Target, a PadR family transcriptional regulator from a Candidatus Aenigmatarchaeota archaeon: MKVEEGYMTNLTKFYMVVLLRERPKHGYELIEELGRRTGKKPSAGQIYPLLRNLERKKFVVAETKGTKGKVKKVYSLTHEGRKLSSSLLGRFSDLLTTAIQQKLKTCAHCECEIYRGAYRGKIGKKILNFCCRSCAASYHHA

Starting design, a 63-residue minibinder: SLFEGLSREQAILSAMLIAGLQQFSDDPPEERREDFAEAMRIARSAGNEKLIEFIEEMERESQ

Predicted complex (target, then binder):
């Protein structure tokens, strides 16, 4: 329960930054779009504290916009917020690329993750992935 | 053993987010140290060398 809640909070924070990189947005737009991206709408009580934190650290700025008594805050990334998020997204991209490659292939013998150059061995009618020829040769059909 | 209630992939992503989002954090130093320790525990349990290096970098940068 507590672990899953922490995971969802961090995922929400991450996607909020991603959404603000696209363009400035109102708080309600963030709530709606986060719901679409994460599968569960966050509450106002979850979002506005995160926005205040980012504003205090000068990664986000809130501007009051509107006319005719319809005034809403619009949030956007500052230069520093954009710079930091670009650096972080680059590092996340590298880590995710590695994880995707690992997910696609594991050695059938030793269960190690195969990053590149999987050796494919034919065992019966199946073609299995191995990290090296030695593992393919050692494979025991149990 | 993986993180309770999360798949291996979710646990890895969770550790990534815990460490990487510290740059946006106002948490007290003790809570941040606990967060980095938790991220590291997950990364070592998963045997993910790149994630271990990333967490170490994030911790240094949050000094």
């Amino acid at each position: 329960m507590k672990v899953e809640e922490g995971y969802m909070t961090n995922l929400t924070k991450f996607y909020m930054v991603v959404l603000l990189r696209e363009r400035p947005k109102h708080g309600y737009e963030l709530i709606e779009e986060l719901g679409r991206r994460t599968g569960k709408k966050p509450s106002a009580g979850q979002i506005y504290p995160l926005l205040r934190n980012l504003e205090r650290k000068k990664f986000v700025v809130a501007e009051t916009k509107g006319t005719k008594g319809k005034v809403k805050k619009v949030y956007s990334l500052t230069h520093e917020g954009r710079k930091l998020s670009s650096s972080l997204l680059g590092r996340f991209s590298d880590l995710l690329t590695t994880a995707i490659q690992q997910k696609l292939k594991t050695c059938a013998h030793c269960e190690c993750e195969i990053y590149r150059g999987a050796y494919r061995g034919k065992i019966g009618k199946k073609i299995l992935n191995f990290c090296c020829r030695s593992c393919a040769a050692s494979y025991h059909h149990a | 053993s993986l993180f309770e209630g999360l798949s291996r992939e979710q646990a890895i992503l969770s550790a990534m987010l815990i460490a990487g989002l510290q740059q946006f954090s106002d948490d007290p130093p003790e809570e941040r140290r606990e967060d980095f320790a938790e991220a590291m525990r997950i990364a070592r349990s998963a045997g993910n060398e790149k994630l271990i290096e990333f967490i170490e970098e994030m911790e240094r940068e949050s000094q």

The site is largely helical. It combines nonpolar target residues, including Y7, F14, L84, F92 and L95, with the basic side chains of K13, R56, K57, R91 and K103. The binder initially covers it with helix 1, the following loop and helix 3. All structures and binding outcomes here are computed, not measured. Each step mutates the incumbent, the best binder so far.

Step 1 is L21D in helix 1, where the leucine rests against target N10 and K13. The modelled interface deteriorates sharply. No reliable pose emerges, probably because burying a carboxylate in place of a leucine costs more than the nearby lysine can repay.

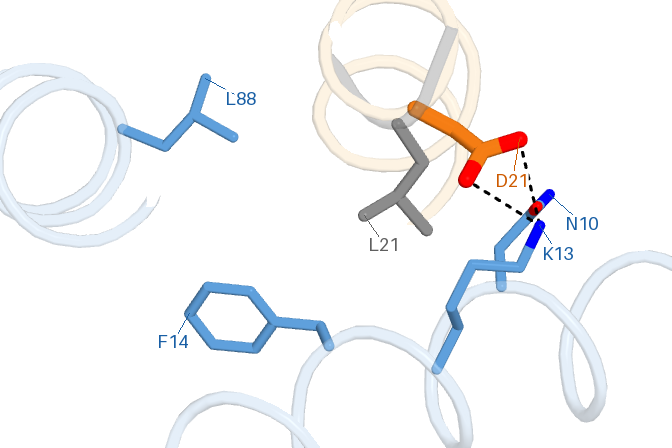
L21D beside target N10, K13, F14 and L88, with the old side chain gray, the new one orange and target residues blue. These views use one predicted model apiece and draw its polar contacts as dashes; some don't hold up in repeat predictions, and the text doesn't count them.

Step 2, L51H, replaces a helix 3 leucine that only grazes target L95. The modelled interface is essentially unchanged, and the incumbent stays. Histidine makes the same marginal contact, suggesting that little depends on this side chain.

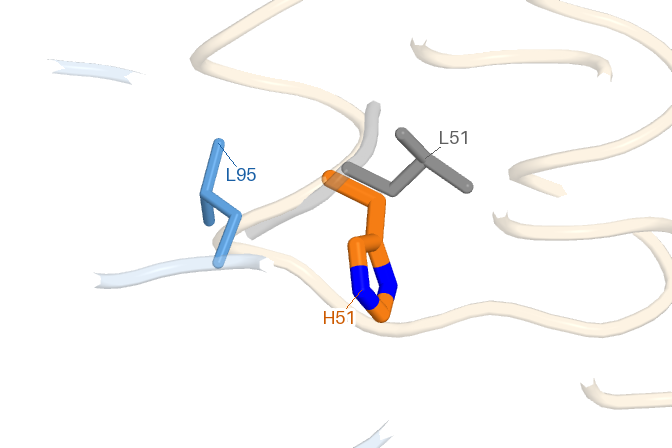
L51H next to target L95.

Step 3 tests G20L at a helix 1 glycine in faint contact with target L88 and F92. The modelled interface deteriorates, and the binder cannot be placed with confidence. Although the surroundings are nonpolar, the helix may lie too close to the target to admit a leucine.

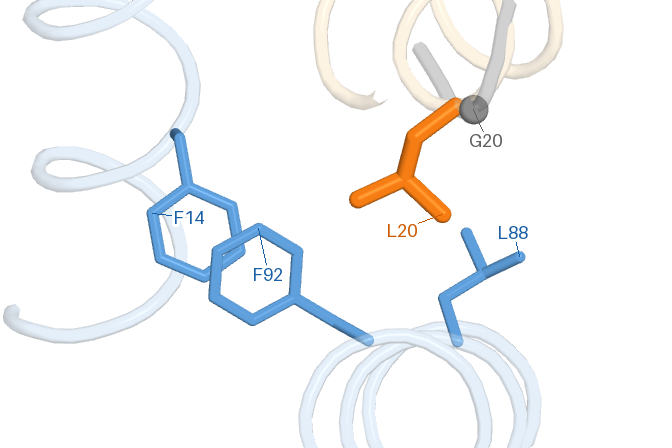
G20L with target F14, L88 and F92.

Step 4 introduces D27Y in the loop after helix 1, where the aspartate has no persistent target contact. The modelled interface improves greatly, and this design becomes the incumbent. The tyrosine merely brushes target G6, but the pose shifts: binder S1 hydrogen-bonds to target E4 and binder L2 settles on E4 and Y7, while binder L6 and Q10 leave Y7. The benefit may come from this repositioning, since the ring's own contact explains little.

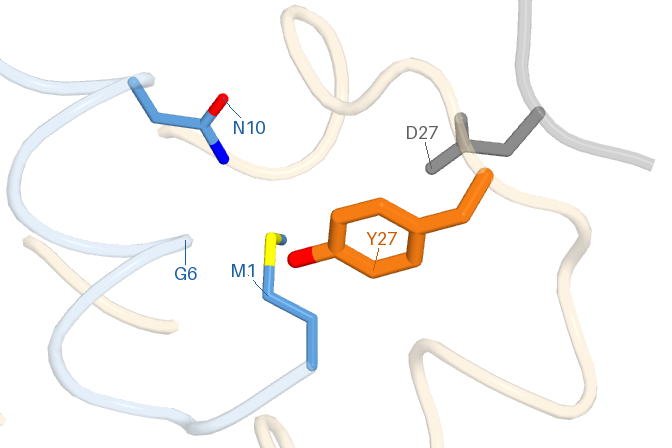
D27Y near target M1, G6 and N10.

Step 5 combines D35M+E57D. Binder D35, in helix 2, lies at the edge of target V3, and binder E57, in helix 3, forms a salt bridge with target R91. A large deterioration of the modelled interface follows, leaving no dependable pose. The shorter aspartate might fail to reach R91, but the effects of the two mutations cannot be separated.

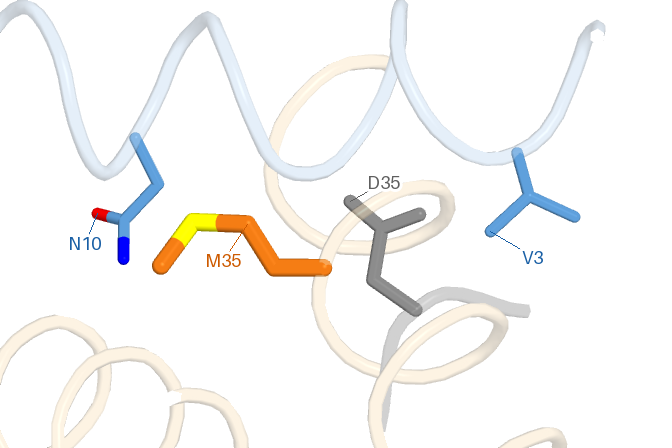
D35M with target V3 and N10.

Step 6 makes N48F at a loop asparagine with no stable hold on the target. The modelled interface deteriorates. Phenylalanine does pack against target L95, T98 and A99, but the pose moves and binder S1 and L2 lose their contacts with target E4 and Y7. The local gain seems to be outweighed by the loss at the N-terminus.

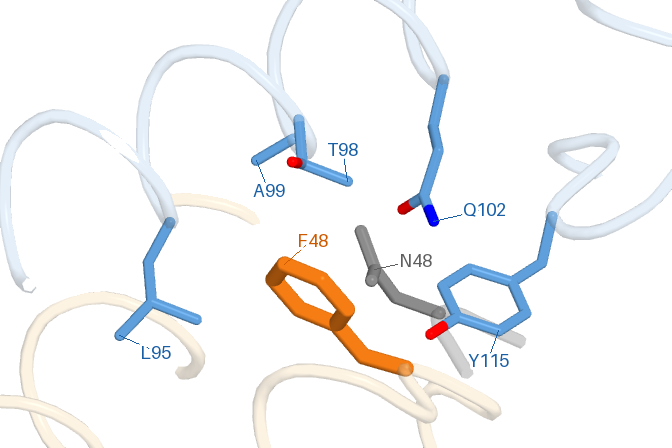
N48F among target L95, T98, A99, Q102 and Y115.

In step 7, S1M replaces the N-terminal serine that hydrogen-bonds to target E4. The modelled interface deteriorates markedly. Methionine finds no lasting contact, the pose shifts, and binder L2 comes away from target E4, Y7 and M8. The serine's hydroxyl, which methionine lacks, plausibly helps hold the terminus in place.

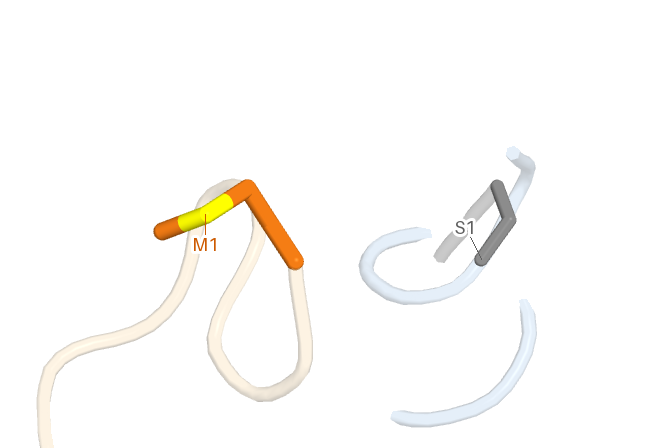
S1M, with the old binder laid onto the new pose and no target residue close enough to draw.

Step 8 is F24L at the end of helix 1. The phenylalanine packs against target N10, K13, F14, V17, L54, F59, L84 and L88, and its backbone hydrogen-bonds to K13. The modelled interface improves, making this the new incumbent. Leucine keeps the hydrogen bond and the packing on N10, K13, F14 and F59. Elsewhere, binder R8 gains hydrogen bonds to the backbone of target A99 and I100, while helix 3 loses some packing. A smaller nonpolar side chain may let the binder seat more comfortably, despite touching less.

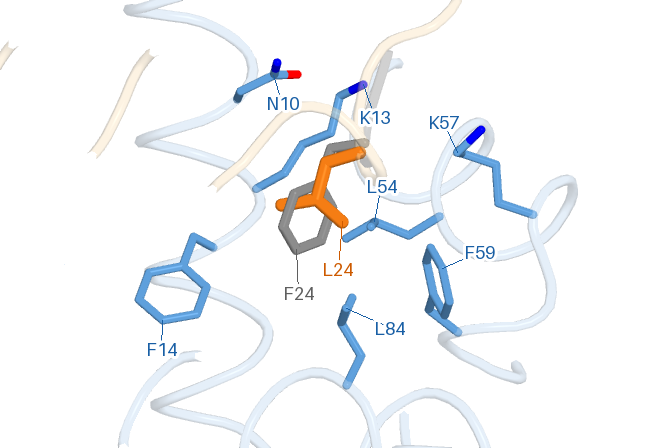
F24L with target N10, K13, F14, L54, K57, F59 and L84.

Step 9 applies L24F+D35M, restoring the ring where leucine contacts target N10, K13, F14 and F59, and again replacing the aspartate beside target V3. The modelled interface deteriorates severely, and no convincing pose is found. Earlier incumbents docked with F24, so the reversion alone is an unlikely explanation. D35M, shared with step 5, may contribute in this background.

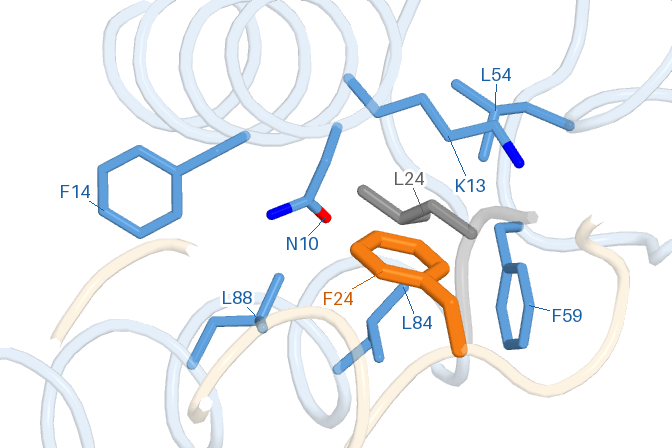
L24F with target N10, K13, F14, L54, F59, L84 and L88.

Step 10 pairs Q23P+N48F. Binder Q23, in helix 1, lies against target L84 and makes a backbone hydrogen bond to K57; binder N48 now touches target A99 and hydrogen-bonds to Q102. The modelled interface improves, and both mutations enter the incumbent. Proline retains only the L84 contact, while phenylalanine spreads over target L95, T98, A99 and Q102. Salt bridges form from binder E9 to target K103 and from binder D26 to target R56, as binder R8 lets go. The ring plausibly suits this partly nonpolar patch, but N48F alone was unfavorable in step 6. Its usefulness may depend on P23 or L24, and neither mutation in the pair can take sole credit.

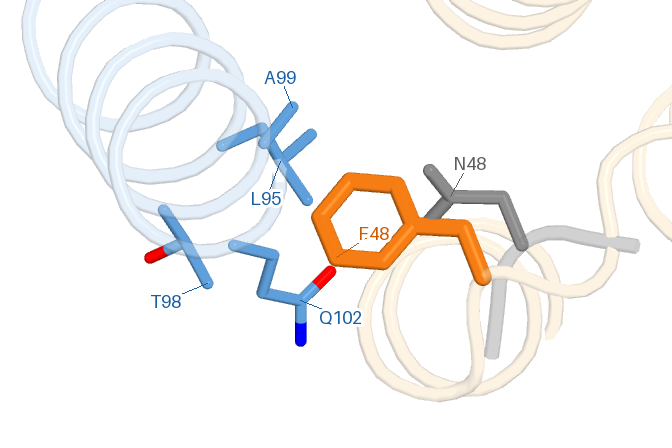
N48F against target L95, T98, A99 and Q102.

Step 11, K50R, changes a helix 3 lysine lying along target L95 and T98. There is no appreciable change in the modelled interface, so the lysine is kept. Arginine contacts both residues more loosely, and the bridge from binder D26 to target R56 disappears. Either long, basic side chain appears acceptable here.

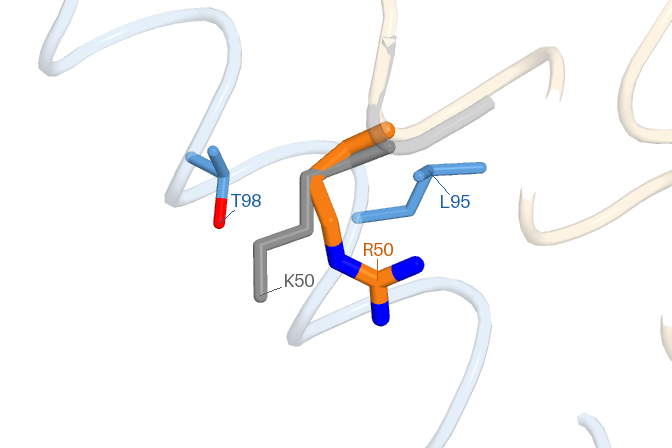
K50R beside target L95 and T98.

Step 12 tries F3W in the N-terminal loop, where phenylalanine packs against target E4 and Y7. The modelled interface deteriorates. Tryptophan only skims target V3, and binder S1 and L2 lose their hydrogen bonds to E4. The larger ring probably dislodges the terminus, a loss that new helix 3 contacts with target L95 and T98 do not offset.

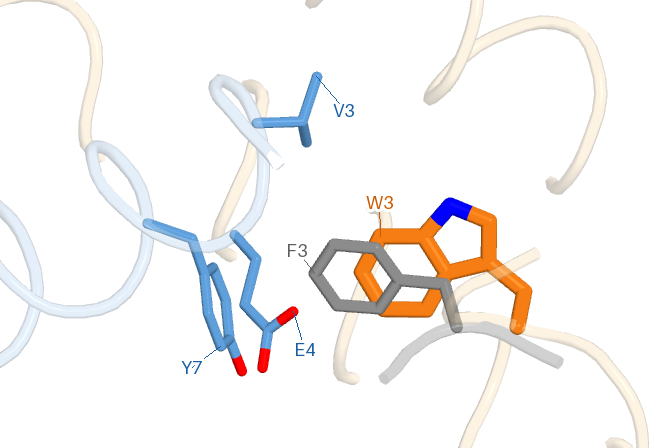
F3W with target V3, E4 and Y7.

Step 13, F48W, enlarges the loop residue covering target L95, T98, A99 and Q102. The result is a steep deterioration of the modelled interface. Tryptophan keeps these contacts except Q102, while distant ones are lost, including those of binder S1 and F3 with target E4. The extra bulk may disturb how the whole binder sits.

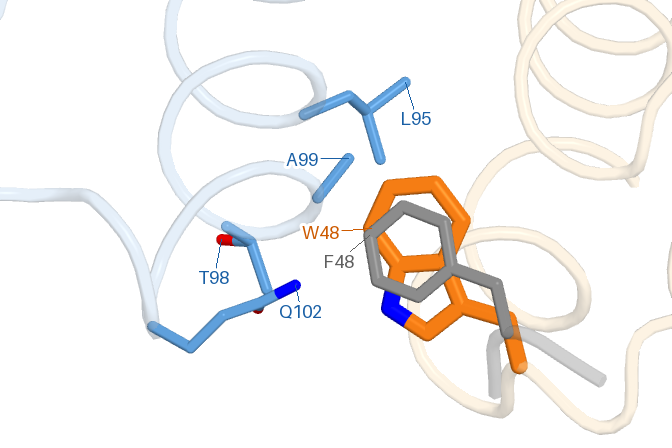
F48W against target L95, T98, A99 and Q102.

Step 14 returns to helix 1 with L21F. The leucine now packs against target N10, L11, F14 and F92, with a backbone hydrogen bond to N10. The modelled interface deteriorates substantially. Phenylalanine reaches the same residues but loses that bond, and binder S1 and L2 release target E4. Taken with L21D, this suggests a pocket selective for size and shape as well as nonpolar character.

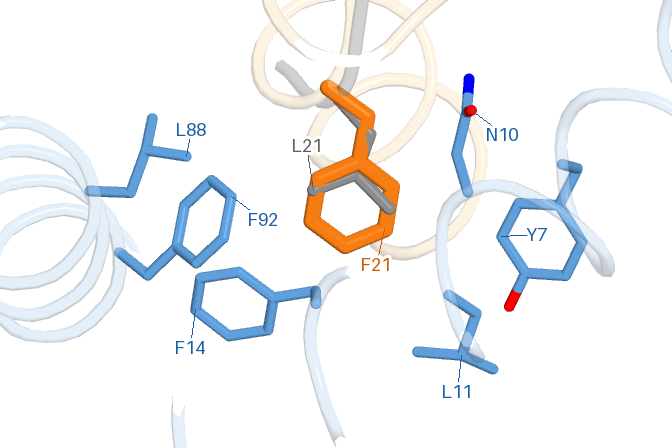
L21F among target Y7, N10, L11, F14, L88 and F92.

In step 15, R32A removes a helix 2 arginine whose positive charge sits near that of target K57. The modelled interface deteriorates strongly. Alanine makes no regular target contact, and binder L13, L21 and F48 lose interactions with target L96, N10 and Q102, respectively. Removing a repulsion would be expected to help, so the local contacts do not explain the result; the arginine may support the binder's own structure.

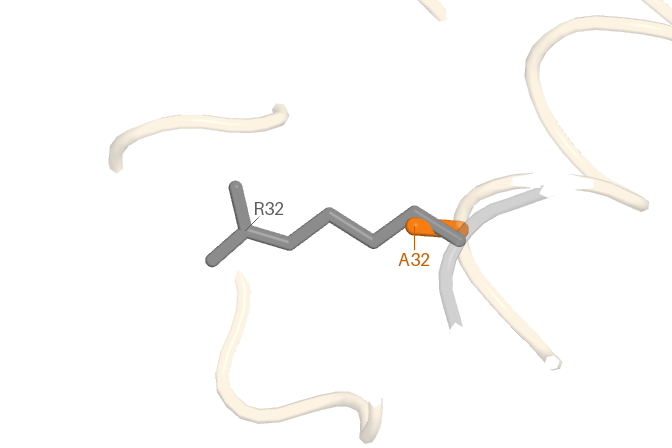
R32A, with the old binder laid onto the new pose and no target residue near enough to show.

Step 16, F3Y, adds a hydroxyl to the ring resting on target E4 and Y7. The modelled interface deteriorates by a wide margin. Tyrosine packs on target V3 instead, the pose shifts, and binder S1 and L2 detach from E4. As with tryptophan, a larger and more polar ring seems incompatible with the N-terminal arrangement.

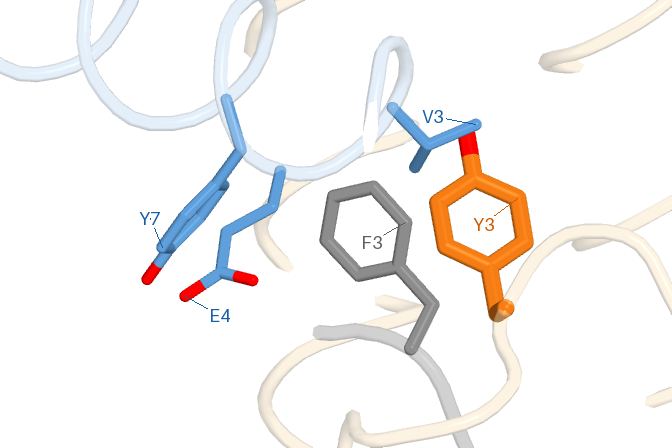
F3Y with target V3, E4 and Y7.

Step 17 tests D35M alone, at an aspartate that now packs on target V3. The modelled interface holds about level, and the incumbent is retained. Methionine contacts target M1, V3 and G6, but binder L21 loses its backbone hydrogen bond to target N10, so gains and losses may cancel. Methionine is thus tolerated here, although its role in the earlier backgrounds of steps 5 and 9 remains unresolved.

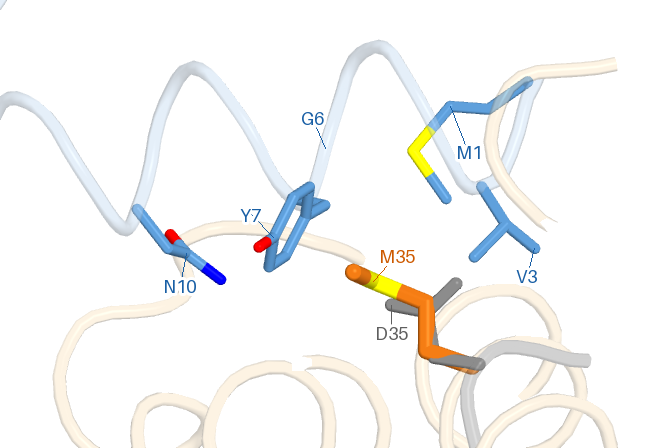
D35M near target M1, V3, G6, Y7 and N10.

The best design overall is the one from step 10, carrying Q23P+F24L+D27Y+N48F. Its modelled interface is confidently predicted and greatly improved over the start.

Final sequence: SLFEGLSREQAILSAMLIAGLQPLSDYPPEERREDFAEAMRIARSAGFEKLIEFIEEMERESQ

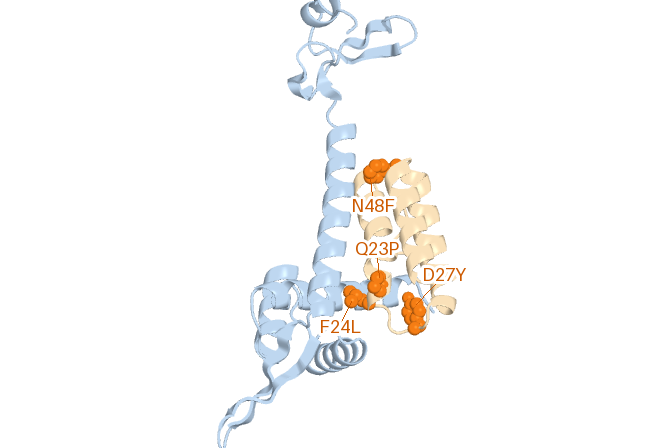
The final complex, with the target pale blue, the binder pale orange and side chains that differ from the start as orange spheres.

For this target, the predictions favor a nonpolar face on helix 1, with binder L13, M16, L17 and L21 covering target Y7, L11, F14, F92, L95 and L96. Fit appears to matter more than bulk: glycine is preferred at binder position 20, and leucine at 21 and 24. At the N-terminus, the models favor serine at 1, leucine at 2 and phenylalanine at 3, engaging target E4 and Y7; many unfavorable mutations disrupt this arrangement. Tyrosine at 27 is favored, as is phenylalanine at 48 when accompanied by P23 and L24.

Around this core, binder F54 packs on target R91, F92 and L95, and acidic binder residues meet basic target ones: E9 with K103, D26 with R56, and E57 and E61 with R91. These contacts were not tested individually. Binder positions 50 and 51 allow some variation, as does 35 in the final background. The predictions argue against aspartate or phenylalanine at 21, leucine at 20, methionine at 1, larger rings at 3 or 48, and trimming R32 to alanine.